Interviewer: The target is a Deinococcus protein, purine or other phosphorylase family 1, possibly a single domain of it.

Target sequence: MTTDQELNARRDLVAYLAAAHPTLSDMRAIWTAAGGHVSDMPDVGDSPISRWWTVLTRVEAGRLHPERFAQAIHDAHPGDPTAALDTLGWCAR

Starting minibinder: SEKKEVKEFFAEASKLPIEEAEKKIREKFELIKEIQVGEDRVYKVFKHKETGYVALVRIDKKSDKIMALMISKDEEKVIKFAEKAAEAMRELLQ

Computed backbone of the complex, before any changes:
Amino acid sequence: MTTDQELNARRDLVAYLAAAHPTLSDMRAIWTAAGGHVSDMPDVGDSPISRWWTVLTRVEAGRLHPERFAQAIHDAHPGDPTAALDTLGWCAR
Amino acid sequence: SEKKEVKEFFAEASKLPIEEAEKKIREKFELIKEIQVGEDRVYKVFKHKETGYVALVRIDKKSDKIMALMISKDEEKVIKFAEKAAEAMRELLQ
């Protein structure tokens, strides 16, 4: 239950972010809004998908505060991936 | 605002099982596009009958939940977003 649901939520979130925020500029804006230092931002990967997957890995590793990351995503619009963020336990209260 | 009301509608629908959520959606929205993304995952684009707001909705049979990914009055923008999000998800599901 937990592992499969978490993996699906990550896929939902990455697919959303890659479609909504495909550029490094978009990623930098969300990364810094979430409290990340630009020098620590991952910029490897040839696609928005791989870059956002790496960002999510960094959030899980504690490199970003998950609640701030979720808020930064909400503030950046245009969508509302709350269900995926909630499944990951990253929603602010 | 009309957009806030549509966002709140989908926030509430996301708490319901798919069957109930889609029934409520179809009362107020018409289905304008459907994209099969994976065996257990479908993207549907709905247009609100009164306001004209268009929503991309991800349906996940594994969790039995829906989620609105994008809401906009720009129908073409939502459809293009749906195609890009579907392409990204297909790659992720490989």

Designer: All structures and binding effects here are computed predictions, and none is an experimental measurement.

Interviewer: What does R58F/F81Q/L92K do to the binder?

Designer: R58, on strand 3, forms a salt bridge with target D12. On helix 3, F81 rests against target Y16, A19 and A20, and L92 against target R11, V14, A15, I49 and W53. Predicted affinity decreases sharply, so the starting design remains our reference for comparison. No reliable pose emerges, perhaps because a charge pair and hydrophobic packing go together.

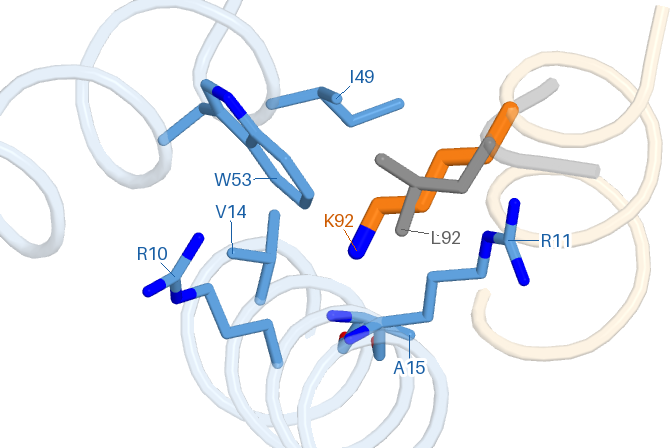
L92K overlaid on the earlier pose near target R11, I49 and W53, with the old side chain gray, the new one orange and target residues blue. Only one of the repeated predictions is pictured each time, with dashes for its possible hydrogen bonds; the discussion ignores those that don't recur across predictions.

Interviewer: And Y43D/L93Y?

Designer: Y43, on strand 2, grazes target A15, and L93, on helix 3, grazes target R11. The mutant comes out far behind in the prediction, with no dependable placement. Such faint contacts don't explain the loss.

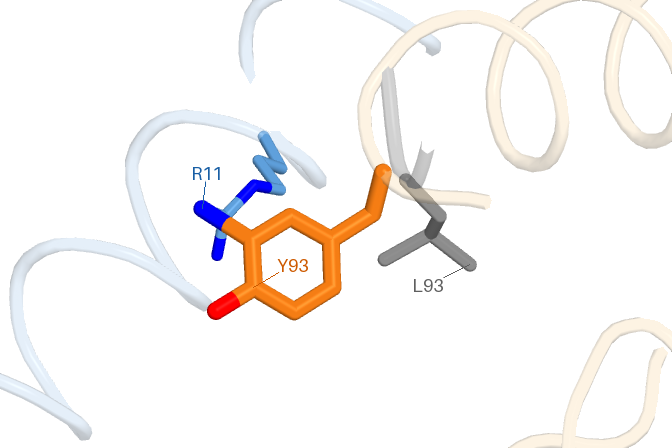
L93Y beside target R11.

Interviewer: How about R41K/D60W?

Designer: R41, on strand 2, hydrogen-bonds to target N8 and pairs with target D12, while D60, on strand 3, just reaches that N8. The change is predicted to be harmless but no gain, so the reference stays. Lysine keeps both interactions, suggesting either positive side chain can serve. W60 lies against target Q5 and N8, and binder K62 gains a salt bridge with target D4.

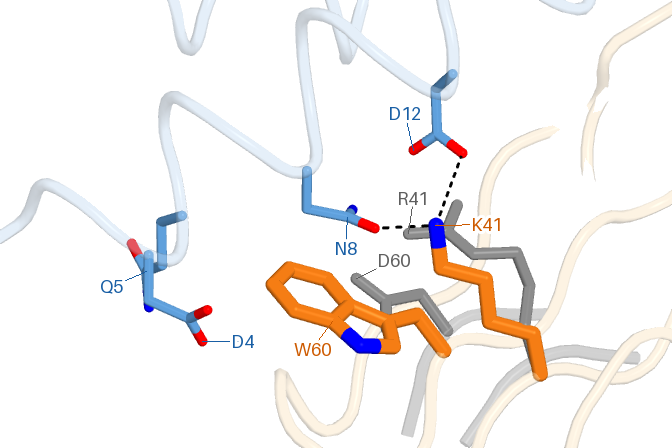
R41K/D60W with target D4, Q5, N8 and D12.

Interviewer: What happens with R41N/K84F/L92E?

Designer: R41 holds target N8 and D12, K84 on helix 3 leans on target A19, and L92 covers the patch around target I49. The modelled interface deteriorates badly, leaving no trustworthy pose. Losing the salt bridge or putting a charge on a largely nonpolar patch could each contribute.

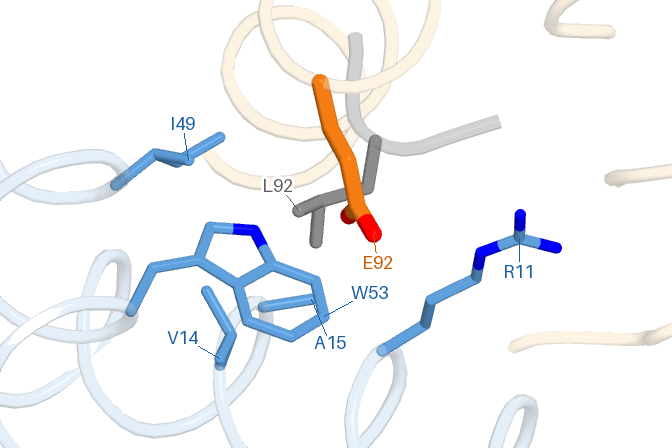
L92E with target R11, V14, A15, I49 and W53.

Interviewer: What about L69F alone?

Designer: L69, on strand 4, only brushes target Y16, G79 and D80. Predicted affinity increases, and this becomes the reference. F69 packs against target D12, and its backbone hydrogen-bonds to that of target D80. The larger side chain may help seat the strand against that loop.

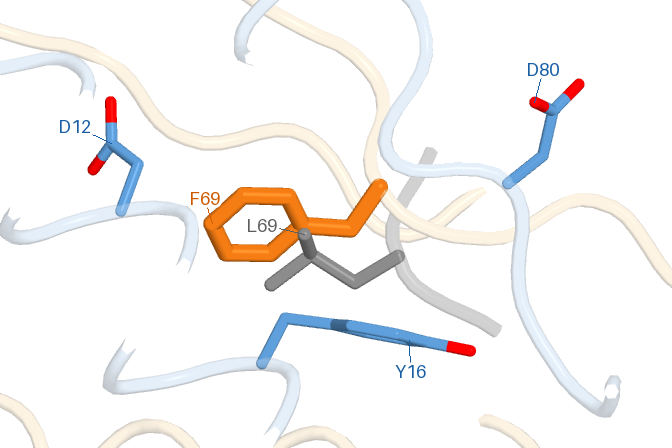
L69F among target D12, Y16 and D80.

Interviewer: From there, M67I/K77M/F81V?

Designer: M67, on strand 4, contacts target D12, A83 and A84. K77, on helix 3, meets target P78, and F81 covers target Y16, A19 and A20. This mutant is predicted to bind far more weakly. Its placement is uncertain; valine may be too small to replace the ring, but the mutations aren't separated.

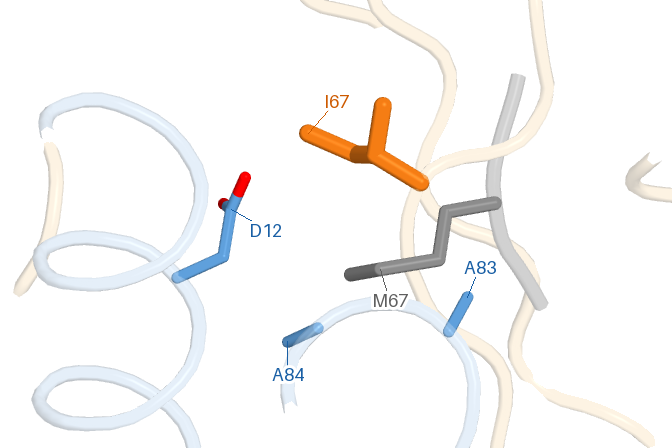
M67I near target D12, A83 and A84.

Interviewer: How does R41K/F81D fare?

Designer: R41 engages target N8 and D12, and F81 the surface around target Y16. The pair comes out behind in the prediction. K41 keeps its partners, whereas D81 hardly reaches target A19. Since R41K is tolerated alongside D60W, lost aromatic packing is the likelier cause.

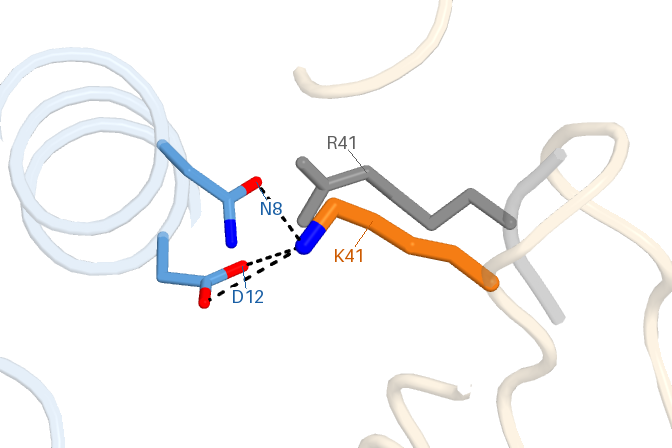
R41K facing target N8 and D12.

Interviewer: And R58W/L92V?

Designer: R58 packs and pairs with target D12, and L92 spans target R11, V14, A15, I49 and W53. The modelled interface improves, so both mutations join L69F in the reference. W58 lies against target Y16, and V92 retains target R11, A15 and I49. Binder R41 and K84 gain hydrogen bonds to the backbone of target N8 and A19, respectively. Aromatic packing or a closer fit may outweigh the lost salt bridge, though neither mutation can be credited alone.

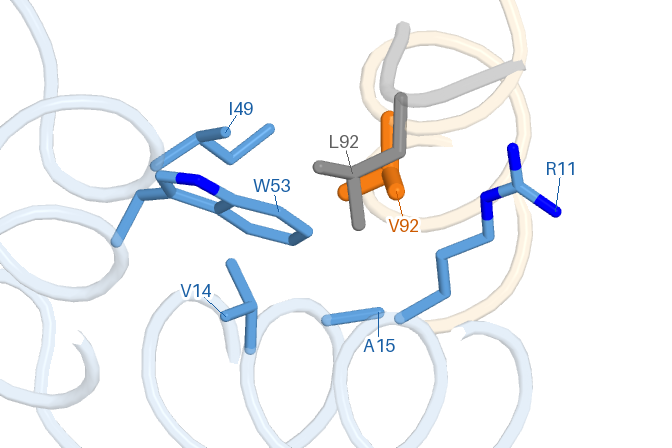
L92V with target R11, V14, A15, I49 and W53.

Interviewer: What comes of K7E/F69L/K84G?

Designer: K7, on helix 1, has no lasting target contact. F69 meets target D80, and K84 packs and hydrogen-bonds with target A19. Predicted affinity decreases steeply. E7 still has no steady partner, and L69 keeps the backbone bond while touching target Y16 and P81. G84 nearly loses target A19, and glycine might also loosen the helix.

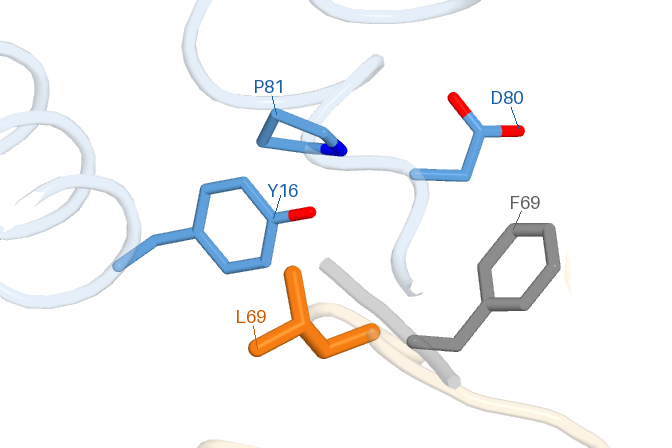
F69L near target Y16, D80 and P81.

Interviewer: What about R41S by itself?

Designer: R41 bonds to the backbone of target N8 and forms the salt bridge with target D12. The mutation is predicted to be very harmful, and no convincing pose remains. Serine is short and neutral, which suggests this position needs reach and positive charge.

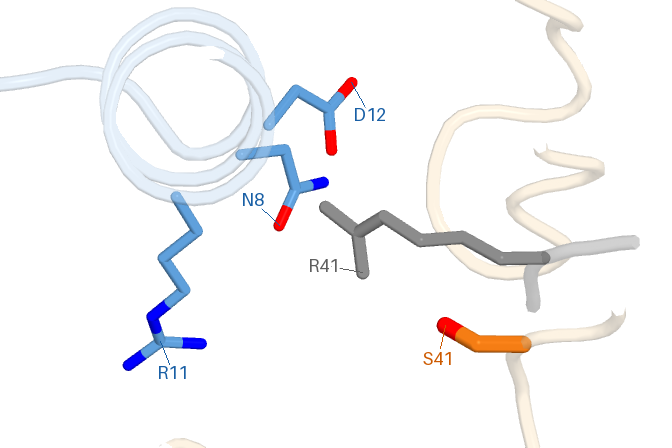
R41S with target N8, R11 and D12.

Interviewer: And V92Y?

Designer: V92 sits against target R11, A15 and I49. The tyrosine mutant falls far behind in the prediction and has no settled placement. Its ring is probably too bulky for this spot.

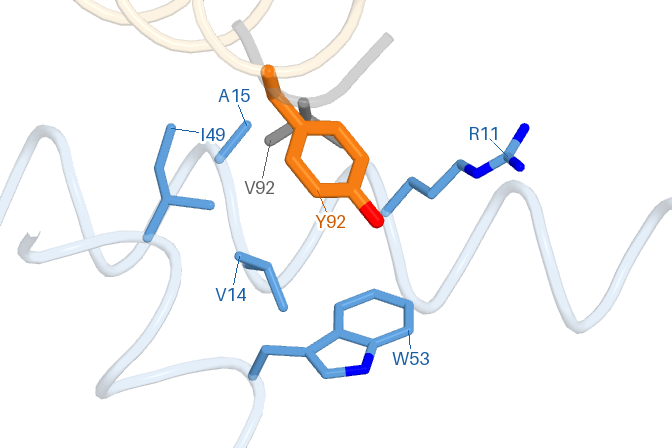
V92Y with target R11, V14, A15, I49 and W53.

Interviewer: What does A68K do?

Designer: A68, on strand 4, rests on target P81. The modelled interface deteriorates greatly, even though K68 pairs with target D12 and contacts target Y16, D80 and P81. Binder R41 loses its bond to the backbone of target N8, so the long lysine may disturb the existing fit.

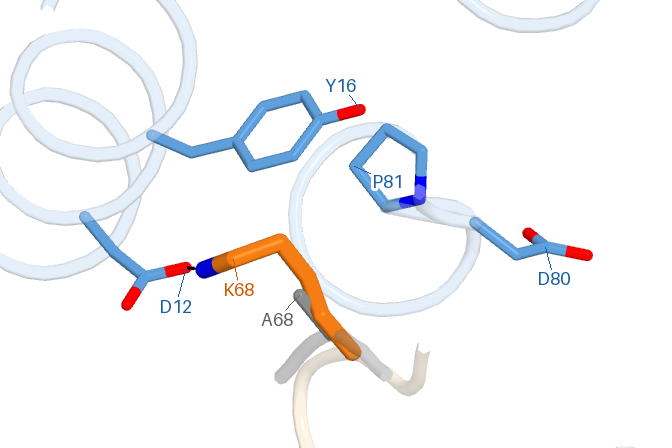
A68K among target D12, Y16, D80 and P81.

Interviewer: How about K7Y/K65S/A88R?

Designer: K7 has no steady partner, K65 on strand 4 skims target A83 and T87, and A88 on helix 3 touches target A15. Binding is predicted to be much weaker. Y7 reaches target D80, S65 makes no lasting contact, and R88 spreads over target A15, A18, A19, P48 and I49, bonding to the A18 backbone. Binder R41 again loses its backbone bond, so the added bulk may shift the binder.

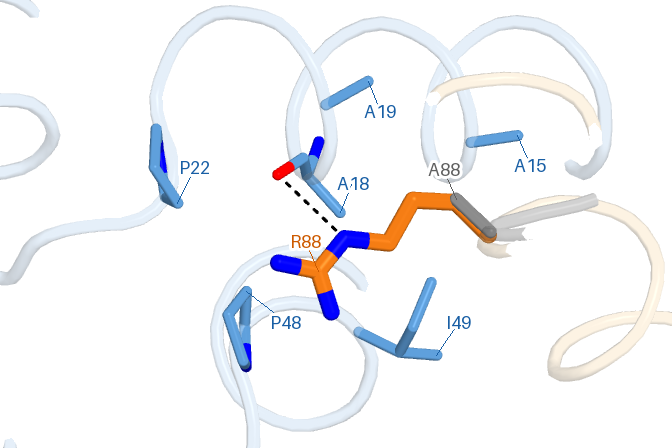
A88R with target A15, A18, A19, P48 and I49.

Interviewer: And K65H/M67H/M89Q?

Designer: K65 skims target A83 and T87. M67 contacts target A9, D12, A83 and A84, with a backbone bond to the last. M89, on helix 3, lies across target R11, D12 and A15. There is a large decrease in predicted affinity, without a reliable pose. Replacing both methionines with more polar residues may cost packing, but the blame can't be assigned.

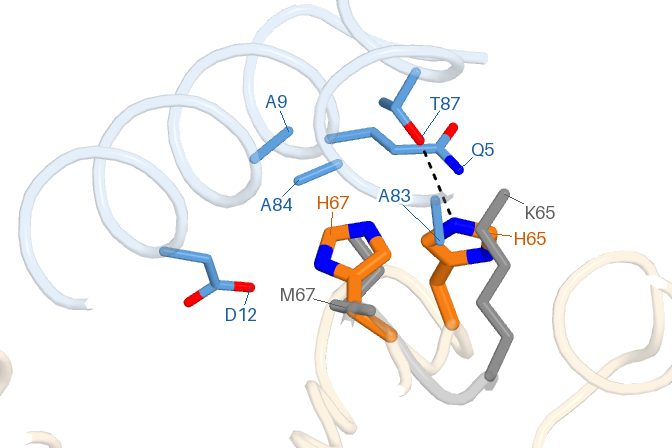
M67H/K65H near target A9, D12, A83, A84 and T87.

Interviewer: What happens with M67H/F69L/A85V?

Designer: M67 has those same contacts, F69 meets target D80, and A85, on helix 3, scarcely reaches target A19. This mutant is predicted to bind more tightly and becomes the reference. H67 touches target A83, L69 contacts target Y16 and P81 while keeping its backbone bond, and V85 packs against target A19. Binder W58 trades target Y16 for P81 and A84. Valine may fill a gap, or the repacking may help; no mutant isolates either.

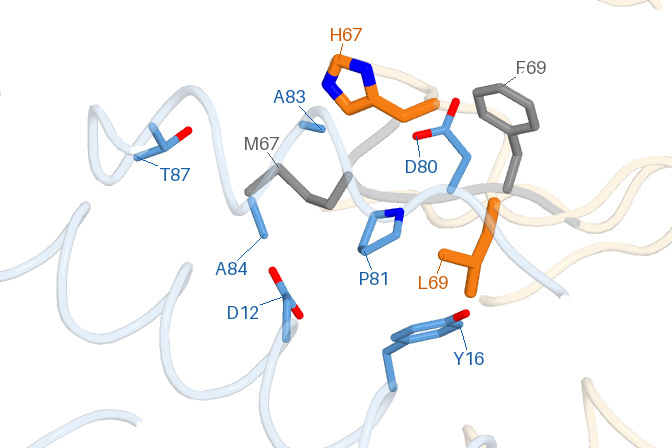
F69L/M67H with target Y16, D80, P81, A83 and A84.

Interviewer: How does R41L/Y43L/K84Q compare?

Designer: R41 holds target N8 and D12, while Y43 and K84 lightly touch target D12 and A19, respectively. The combination is predicted to be severely harmful, with no credible pose. Given R41S, losing the arginine could be enough to explain it.

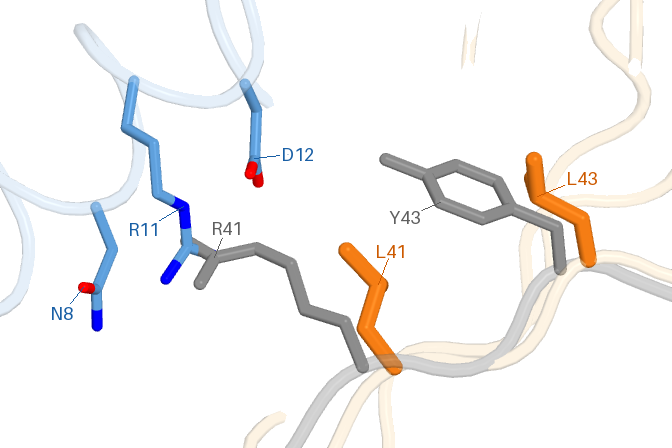
R41L/Y43L near target N8, R11 and D12.

Interviewer: And W58R/L69Y/V92L?

Designer: W58 contacts target D12, P81, A83 and A84; L69 meets target Y16, D80 and P81; V92 touches target R11, A15 and I49. The mutant comes out behind in the prediction. Yet R58 regains its salt bridge, Y69 bonds to the backbone of target D12, and L92 reaches target V14 and W53 again. These gains may not repay the lost tryptophan packing.

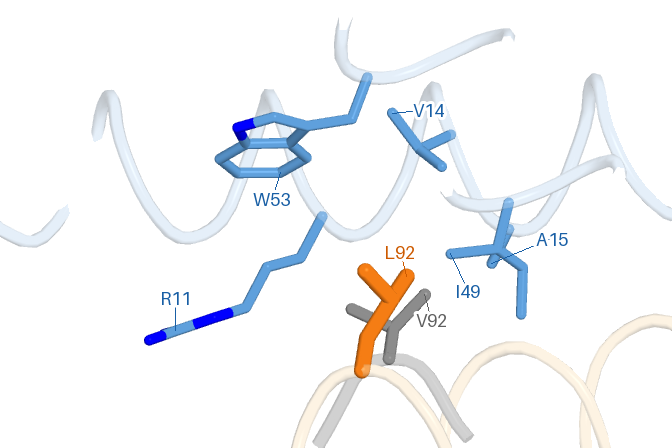
V92L with target R11, V14, A15, I49 and W53.

Interviewer: What about H67F/L93D?

Designer: H67 rests on target A83, and L93 grazes target R11. The modelled interface deteriorates markedly. F67 keeps the same partner and D93 forms a salt bridge with target R11, but binder W58 loses target P81 and A84, and binder R41 its backbone bond. The new charge pair apparently cannot compensate.

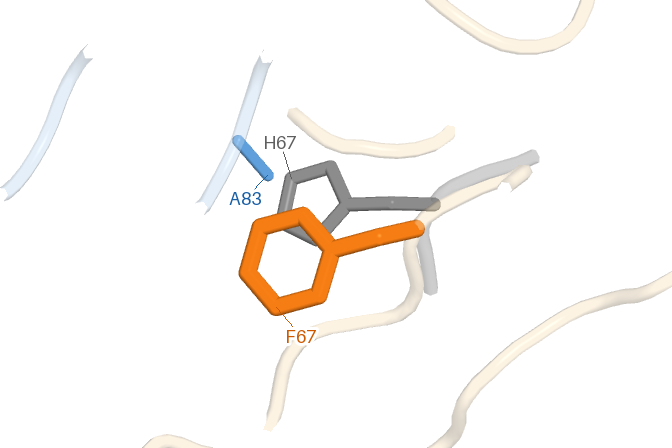
H67F beside target A83.

Interviewer: And M70Q/V92F?

Designer: M70, on strand 4, brushes target P78 and G79, and V92 sits on target R11, A15 and I49. Predicted affinity decreases greatly. Q70 stays marginal, while F92 gains target V14 and W53 but loses A15. As with tyrosine, a ring here probably fits poorly.

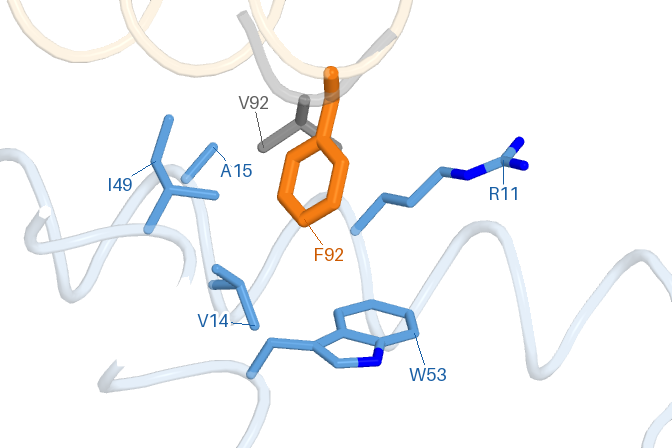
V92F with target R11, V14, A15, I49 and W53.

Interviewer: Which design is best overall?

Designer: The one carrying R58W/M67H/A85V/L92V, with position 69 back to leucine. It is predicted to bind far more tightly than the start, in a confidently modelled pose.

Final sequence: SEKKEVKEFFAEASKLPIEEAEKKIREKFELIKEIQVGEDRVYKVFKHKETGYVALVWIDKKSDKIHALMISKDEEKVIKFAEKVAEAMREVLQ

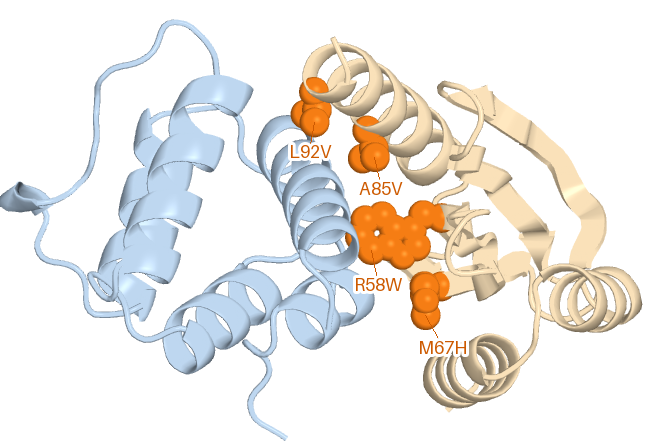
The final complex, with the target pale blue, the binder pale orange and side chains that differ from the start as orange spheres.

Interviewer: What does this target want from a binder?

Designer: The predictions favor a long, positive side chain at binder position 41, facing target N8 and D12. Along the strands, they favor tryptophan at 58 and a hydrophobic residue at 69, packing around target P81, with a backbone bond to target D80. Position 68 seems best kept small, and 67 accepts methionine or histidine.

On helix 3, they favor nonpolar side chains of matched size: F81 and V85 around target A19, A88 and M89 on target A15, and compact V92 against target I49. Several of these preferences rest on combined mutations. The clearest things to avoid are a short, neutral residue at 41, an aromatic ring at 92 and lysine at 68. Extra contacts or salt bridges don't by themselves raise predicted affinity, especially when existing ones are displaced.